# Tuning a minibinder against an archaeal dUTPase

The target is deoxyuridine 5'-triphosphate nucleotidohydrolase (dUTPase) from Archaea.

Target sequence: MHMFLPGSEVATALDRVTKEQIQPAGVDLTVDAVWELDQAGELDFSNEHRRVPEGRELAFKTPLHLSPGAYVVRYGQKVSVPADCMGLVLPRSSLMRMGATLTSAIWDPGYSGQGRGLLIVMNPHGIILHPNARIGQLTLIRGRATGAYSGTYQHEK

Starting binder sequence: VSLLDKVEEFMFEDEADGKKVFAHVAARYDSAEEAAEHLRHVHKLIFEDEGLTDQVDEAVDRFLENWGGKDGSAEEFAEDLLDAFAAVPVN

A model of the two together, with the target as the first chain:
């Protein structure tokens, strides 16, 4: 039994994919929206006081010059995580080499949606980000889970 | 050697794994036809460098003809599509 899926199999979990996105152990995800964060968030144990800021969506029909900071990005693909897999997104090495990173939460078994990530720009000169740039790689890991995703973001766009 | 042998070489751990993958895809679409077209697209991308895209088209076309718009389960979809892949020889 193999633990991580080949990129060819991961590709079946996306609603759309091109040949360039298929990698040996995963599939590249593109970026189709970017938000700046402009309000504080709040997080507690019970989520009773959880407040996730909406952010300000940037116009993204042409390339963005992103100054140092944190940005929420939306991936261009809807991903449907199989019930016996979890997902991880790691930044493409090109992103790290230009002084930025991309992080995400675990993508739970059964999650289906147009997921989001956190882009962190550390390069003091910024980066230039084009619409639909390939920014991260999704890997799916097969295993056993205690149930399936039923959280707030199911079917998000 | 069949197209199914190639799919198992490049994608699936075994045929049982392939059935799970195809059934999962089927559950995601409103119709078997839409799910099959998605899988045609993915397999053609995977097999382009192997020169097998015509064989993928033949397998999916056979599946669609035999499926005929029936209202089958995701499991039936997966079994029938795997059977169609097994029926297409590769040189």
């Amino acid at each position: 039994m193999h633990m991580f899926l080949p990129g060819s199999e991961v590709a079946t979990a996306l609603d759309r994919v091109t040949k360039e996105q298929i990698q040996p152990a995963g599939v590249d995800l593109t970026v189709d929206a970017v938000w700046e964060l402009d309000q504080a968030g709040e997080l507690d144990f019970s989520n009773e006081h959880r407040r996730v800021p909406e952010g300000r969506e940037l116009a993204f029909k042409t390339p963005l010059h992103l100054s140092p900071g944190a940005y929420v990005v939306r991936y261009g693909q809807k991903v449907s995580v199989p019930a016996d897999c979890m997902g991880l997104v790691l930044p493409r090495s090109s992103l790290m080499r230009m002084g930025a990173t991309l992080t995400s939460a675990i993508w739970d078994p059964g999650y289906s949606g147009q997921g989001r990530g956190l882009l962190i720009v550390m390069n003091p000169h910024g980066i230039i980000l084009h619409p639909n740039a390939r920014i991260g790689q999704l890997t799916l890991i097969r295993g056993r889970a205690t149930g399936a995703y039923s959280g707030t973001y199911q079917h998000e766009k | 050697v069949s197209l199914l042998d190639k799919v198992e070489e490049f994608m699936f751990e075994d045929e049982a794994d392939g059935k799970k993958v195809f059934a999962h895809v089927a559950a995601r679409y409103d119709s078997a036809e839409e799910a099959a077209e998605h899988l045609r697209h993915v397999h053609k991308l995977i097999f382009e460098d192997e020169g097998l895209t015509d064989q993928v088209d033949e397998a999916v076309d056979r599946f669609l003809e035999n499926w005929g718009g029936k209202d089958g389960s995701a499991e039936e979809f997966a079994e029938d599509l795997l059977d169609a892949f097994a029926a297409v020889p590769v040189n």

All structures and changes in binding described here come from computation, and none has been measured.

## The faces of helices 2 and 3

Step 1 makes two substitutions in the binder, I46V and D83E. I46, on helix 3, rests against target S8, while D83, on helix 5, has no lasting contact with the target. Predicted affinity increases greatly, and this variant becomes the parent sequence. V46 still meets target S8 with one carbon fewer, and E83 stays out of the interface. The contacts don't explain the gain or show which substitution provides it.

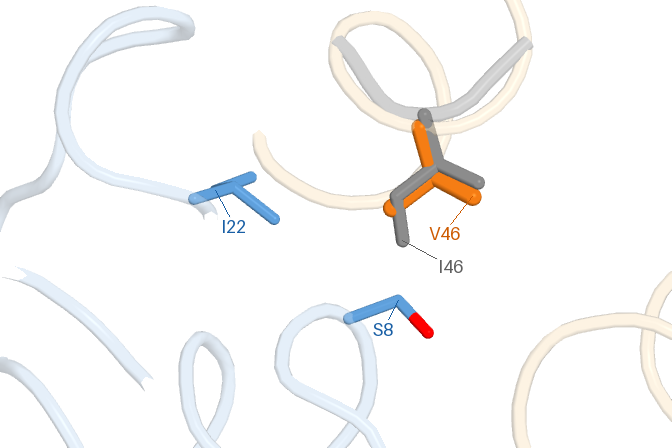
I46V beside target S8 and I22, with the old side chain in gray, the new one in orange and target residues in blue. Dashes in these pictures mark polar contacts in a single prediction; some don't hold up in repeat predictions, and the text doesn't count them.

Step 2 combines V21A and H38L. V21, on helix 2, lies against target E9 and T12, and H38, on helix 3, hydrogen bonds to the target backbone at T12 and L14. The pair is predicted to be very harmful, so the parent sequence stays. A21 only grazes its former partners, and L38 brushes target T12, L14 and D15 without hydrogen bonding. Loosening both positions around target T12 at once may be too much, although neither can be blamed individually.

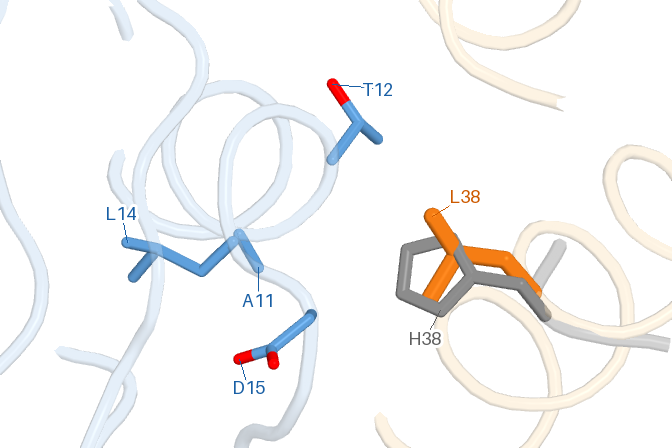
H38L with target A11, T12, L14 and D15.

Step 3 replaces two histidines, through H24R and H41N. H24, on helix 2, hydrogen bonds to the backbone of target S80 and sits against S80 and P82. H41, on helix 3, bonds to the backbone of target V17. The variant underperforms badly in silico. R24 keeps only the contact with target P82, and N41 has no stable partner. Both replacements are polar, but they probably lack the geometry to meet those backbone groups.

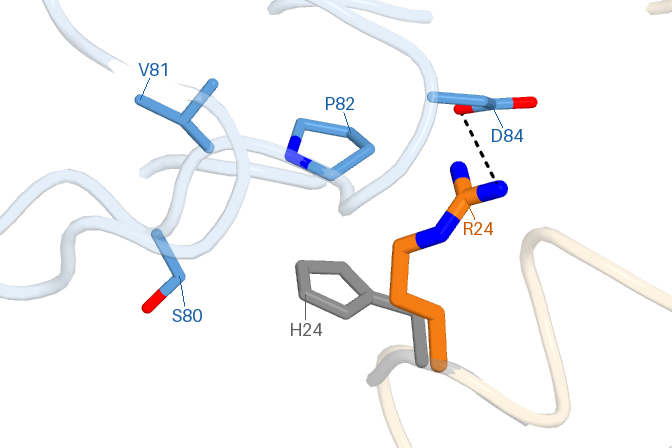
H24R near target S80, V81, P82 and D84.

## The loops and the adjoining helices

Step 4 tries E13A with D49A. E13, in the loop after helix 1, hydrogen bonds to the backbone of target M1, and D49, on helix 3, forms a salt bridge with target K19. This is expected to hurt a great deal. No reliable bound arrangement emerges, so there are no new contacts to inspect. Removing the carboxylates plausibly releases separate polar anchors.

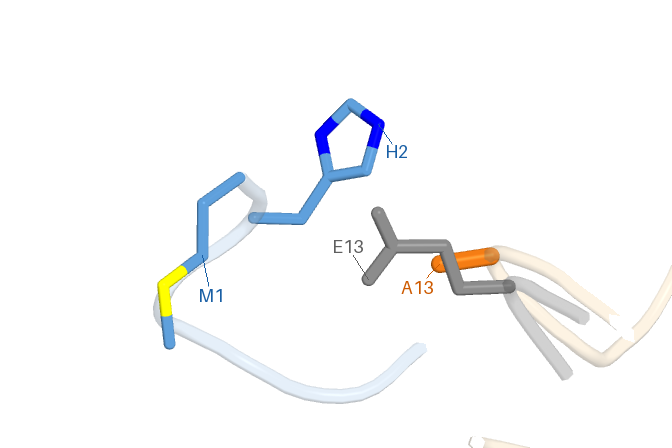
E13A next to target M1 and H2.

Step 5 pairs V7A with V21A. V7, on helix 1, makes no consistent target contact, and V21 leans on target E9 and T12. The combination is predicted to be helpful, and both substitutions enter the parent sequence. A7 remains out of contact, A21 just reaches target E9, and binder K20 now approaches the like-charged target R142. None of that accounts for the improvement, but position 21 evidently can be small in this background.

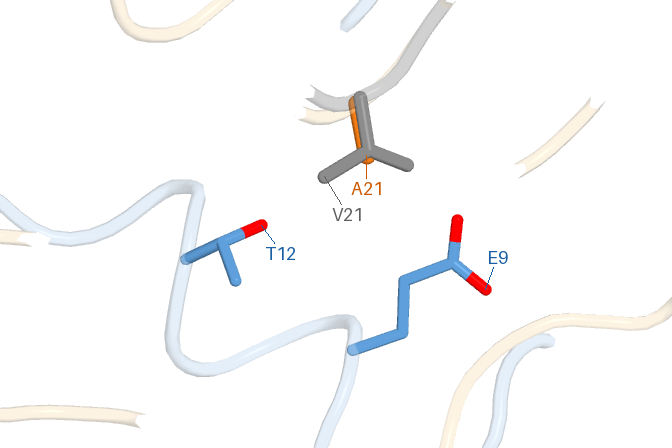
V21A with target E9 and T12.

Step 6 introduces Y29R and L39Q. Y29, in the loop after helix 2, skims target D15, while L39, on helix 3, presses against target T12. Predicted affinity decreases sharply. The binder can no longer be placed with confidence. Glutamine may be a poor substitute for leucine's nonpolar surface beside the threonine, though the new loop charge could also contribute.

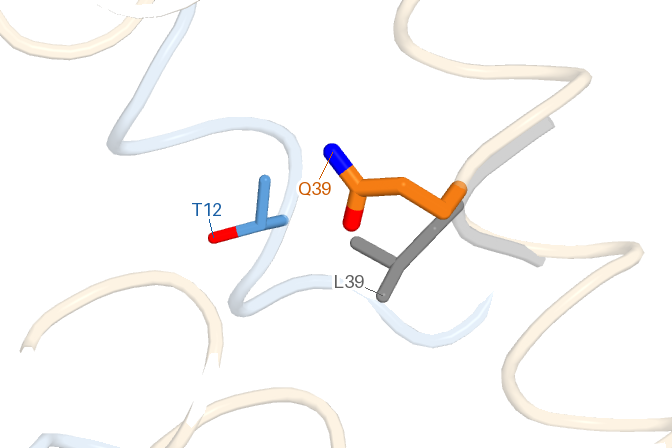
L39Q near target T12, with the variant superimposed on the parent's pose.

Step 7 makes E13F and L45Q. In the current parent, E13 lies along target M1 and H2, and L45, on helix 3, nestles among target V17, T18, K19 and I22. Together they are predicted to be strongly harmful, and the binding mode becomes uncertain. The target's valine and isoleucine likely prefer leucine to a polar amide, while phenylalanine removes a polar group facing the target's N-terminus.

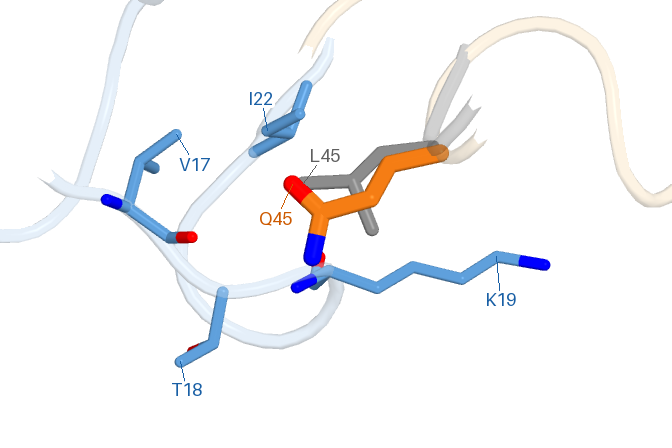
L45Q among target V17, T18, K19 and I22, with the variant overlaid on the parent's pose.

## Helix 3 and its neighbours

Step 8 couples H38L with H43S, both on helix 3. H38 hydrogen bonds to the backbone of target T12 and L14 and contacts target D15, whereas H43 has no regular target partner. The variant outperforms the parent sequence in silico and replaces it.

L38 only lightly touches target T12, L14 and D15. Elsewhere, binder M11 trades its packing against target S8 for backbone hydrogen bonds with target S8 and E9, and binder E13 gains a hydrogen bond to target H2. Binder F12 and V42 ease away from target E9 and T12, respectively. A small resettling may therefore repay the bonds lost at position 38. The parent now contains both substitutions from step 2, which suggests that their effect depends on V7A, H43S or both.

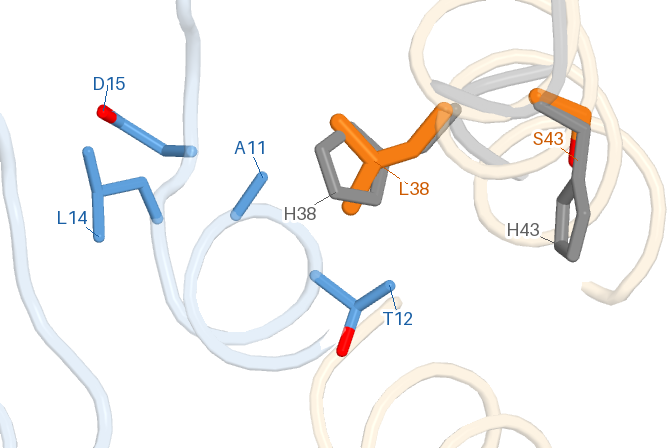
H38L and H43S, with target A11, T12, L14 and D15.

Step 9 puts two aromatics on helix 3, V42F and D49W. V42 sits against target A11, and D49 pairs with target K19. A large drop in predicted affinity follows, with no dependable model of the complex. Phenylalanine may be too bulky for the valine's space, and tryptophan cannot keep the salt bridge.

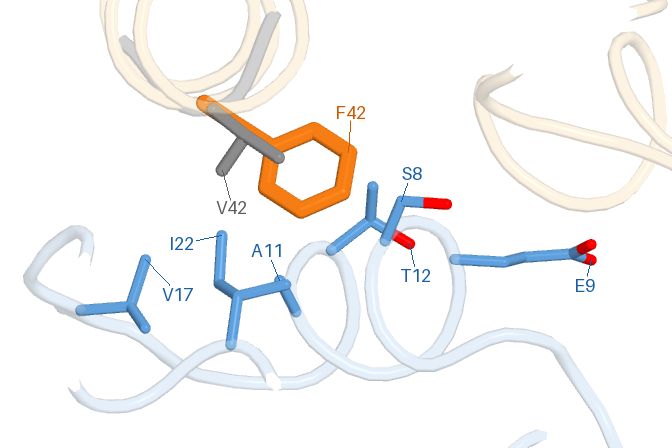
V42F with target S8, E9, A11, T12, V17 and I22, shown with the variant placed in the parent's pose.

Step 10 tests R28K and E48M. R28, on helix 2, hydrogen bonds to the backbone of target T12 and L14 and lies against target A13 and S80. E48, on helix 3, both rests on target K19 and forms a salt bridge with it. The pair is expected to hurt considerably. K28 merely grazes target S80, and M48 keeps its contact with target K19 but loses the charge pairing. Lysine apparently cannot reproduce the hydrogen bonding of arginine's broad guanidinium group, though either loss could drive the result.

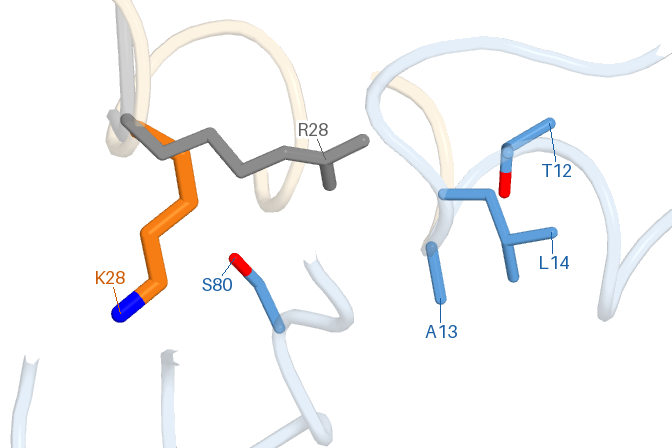
R28K beside target T12, A13, L14 and S80.

Step 11 brings in H24F and N66R. H24 contacts target S80 and P82 and bonds to the S80 backbone, while N66, on helix 4, has no persistent target contact. Predicted affinity decreases, though less steeply than in the previous step. F24 spreads over target S80, V81 and P82, and R66 finds no partner. Binder M11 loses its backbone bond to target E9, and binder R28 its bond to target L14. The broader packing seems not to repay the lost hydrogen bonding.

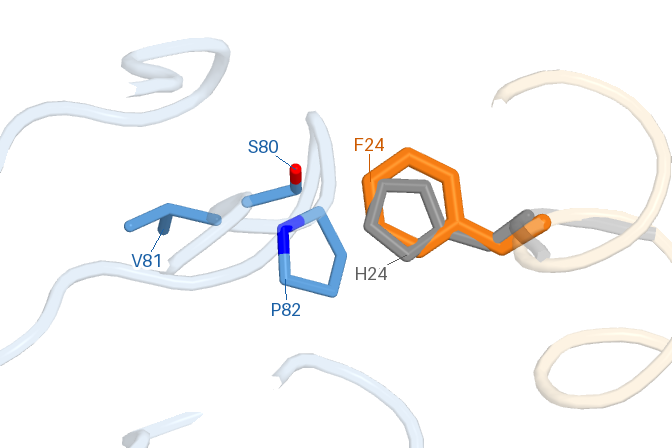
H24F against target S80, V81 and P82.

## Helix 1, its loop and the surrounding contacts

Step 12 alters the loop with F12A and E13D. F12 lightly brushes target P6 and E9, and E13 touches and hydrogen bonds to target H2. In silico, the variant underperforms by a wide margin. D13 retains those interactions and A12 makes a backbone hydrogen bond to target E9, but binder M11 loses its backbone pairing with that residue. The shorter side chains may shift the loop, although these modest contact changes hardly explain so large a loss.

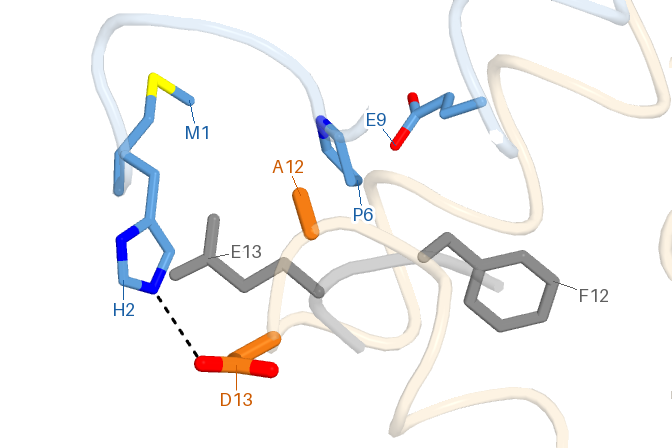
F12A and E13D with target M1, H2, P6 and E9.

Step 13 joins Y29R to L45A. Y29 has a glancing contact with target D15, and L45 fills the patch formed by target V17, T18, K19 and I22. The change is predicted to be highly harmful. R29 skims target L14 and D15, and A45 scarcely reaches target T18, K19 and I22. Binder A21 settles onto target T12 as binder L39 leaves it, and binder R28 loses its contact with target A13. Alanine probably leaves the patch underfilled, but Y29R, also present in step 6, may share responsibility.

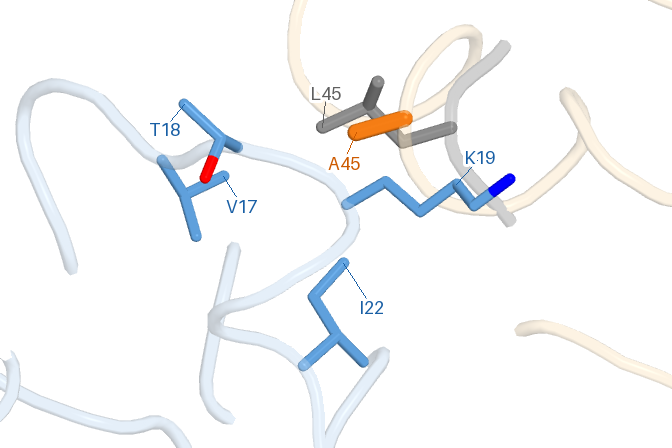
L45A facing target V17, T18, K19 and I22.

Step 14 makes M11R and F12H. M11, at the end of helix 1, uses its backbone to bond with target S8 and E9, and F12 sits loosely by target P6 and E9. These substitutions are expected to hurt severely, and the binder's position is unresolved. Arginine has the same backbone groups as methionine, so the new side chains may act by disturbing the local shape that presents them.

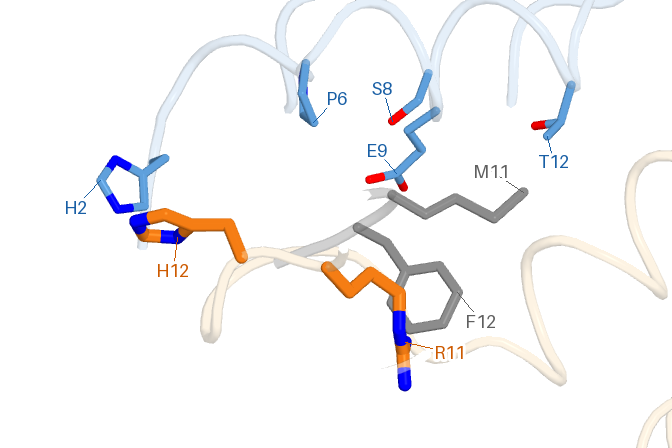
M11R and F12H near target H2, P6, S8, E9 and T12.

Step 15 combines K20H and V46Y. K20, on helix 2, forms a salt bridge with target D84 while lying near target R142, and V46 contacts target S8. Predicted affinity falls steeply, and no trustworthy pose remains. Histidine is shorter than lysine and mostly neutral, so it likely gives up the salt bridge, while tyrosine may crowd a site that accommodates valine.

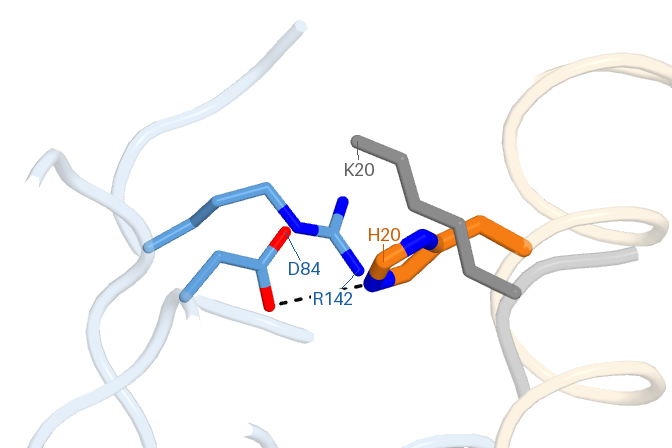
K20H with target D84 and R142.

Step 16 tries F12P with R28E. F12 is in faint contact with target P6 and E9. R28 bonds to the target backbone at T12 and L14, alongside target A13 and S80. The variant greatly underperforms in silico, and its placement is unreliable. Glutamate cannot donate hydrogen bonds to backbone carbonyls as arginine can, and proline restricts the loop, so either could be responsible.

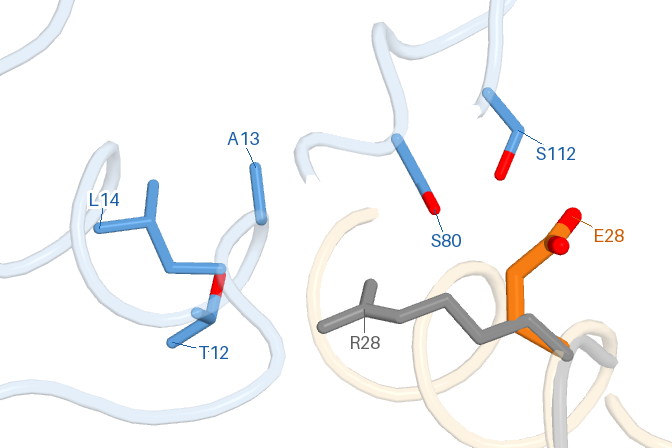
R28E with target T12, A13, L14, S80 and S112, after fitting the variant onto the parent's pose.

Step 17 introduces F10Y and E48K. F10, on helix 1, makes a backbone hydrogen bond to target S8, and E48 lies against target K19 in a salt bridge. The pair is predicted to be very harmful, leaving no well-defined complex. A lysine at position 48 would likely repel target K19, and the tyrosine's added hydroxyl might disturb the binder's own packing.

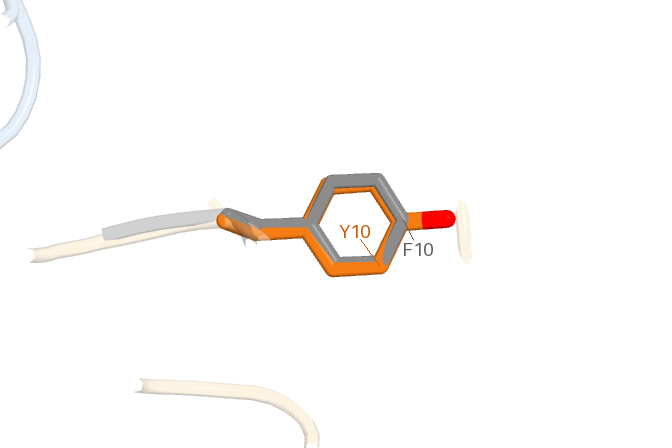
F10Y with the variant superimposed on the parent's pose, where no target residue is near enough to draw.

## The interface as a whole

The best design is the parent sequence from step 8, carrying V7A, V21A, H38L, H43S, I46V and D83E. Its predicted binding is far better than that of the starting design, and its interface is modelled with confidence.

Final binder sequence: VSLLDKAEEFMFEDEADGKKAFAHVAARYDSAEEAAELLRHVSKLVFEDEGLTDQVDEAVDRFLENWGGKDGSAEEFAEDLLEAFAAVPVN

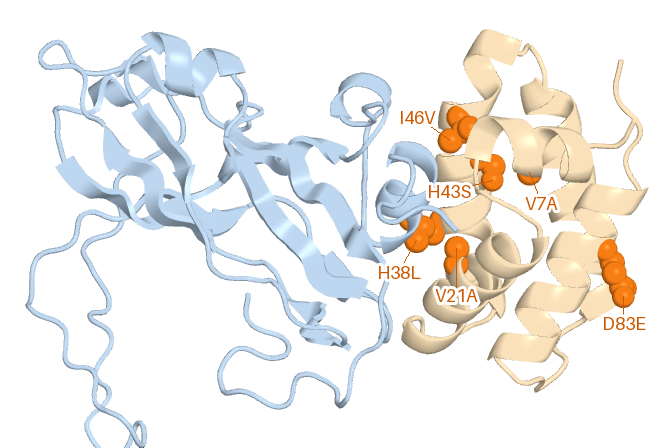
The final complex, with the target in pale blue, the binder in pale orange and the side chains that differ from the start as orange spheres.

Because every step changes two residues, preferences at single positions remain inferences. The predictions favor side chains that hydrogen bond to the target's exposed backbone: binder H24 to target S80, binder R28 to target T12 and L14, and binder H41 to target V17. They also favor leucine at binder position 45 for the patch around target V17 and I22, acidic residues at 48 and 49 for target K19, and lysine at 20 for target D84.

Against the target helix from S8 to T12, the predictions prefer small to medium nonpolar side chains, namely binder A21, L39, V42 and V46. Binder F10 through E13 are best kept intact to meet target S8, E9 and H2. Alanine at 21 and leucine at 38 are favored together only alongside A7 and S43 in the variants tried.

The changes to avoid, on these predictions, are aromatics at binder positions 42 and 46, a small or polar residue at 45, loss of negative charge beside target K19, and replacements at 24, 28 or 41 that give up hydrogen bonds to the target backbone, even ones as conservative as lysine for arginine.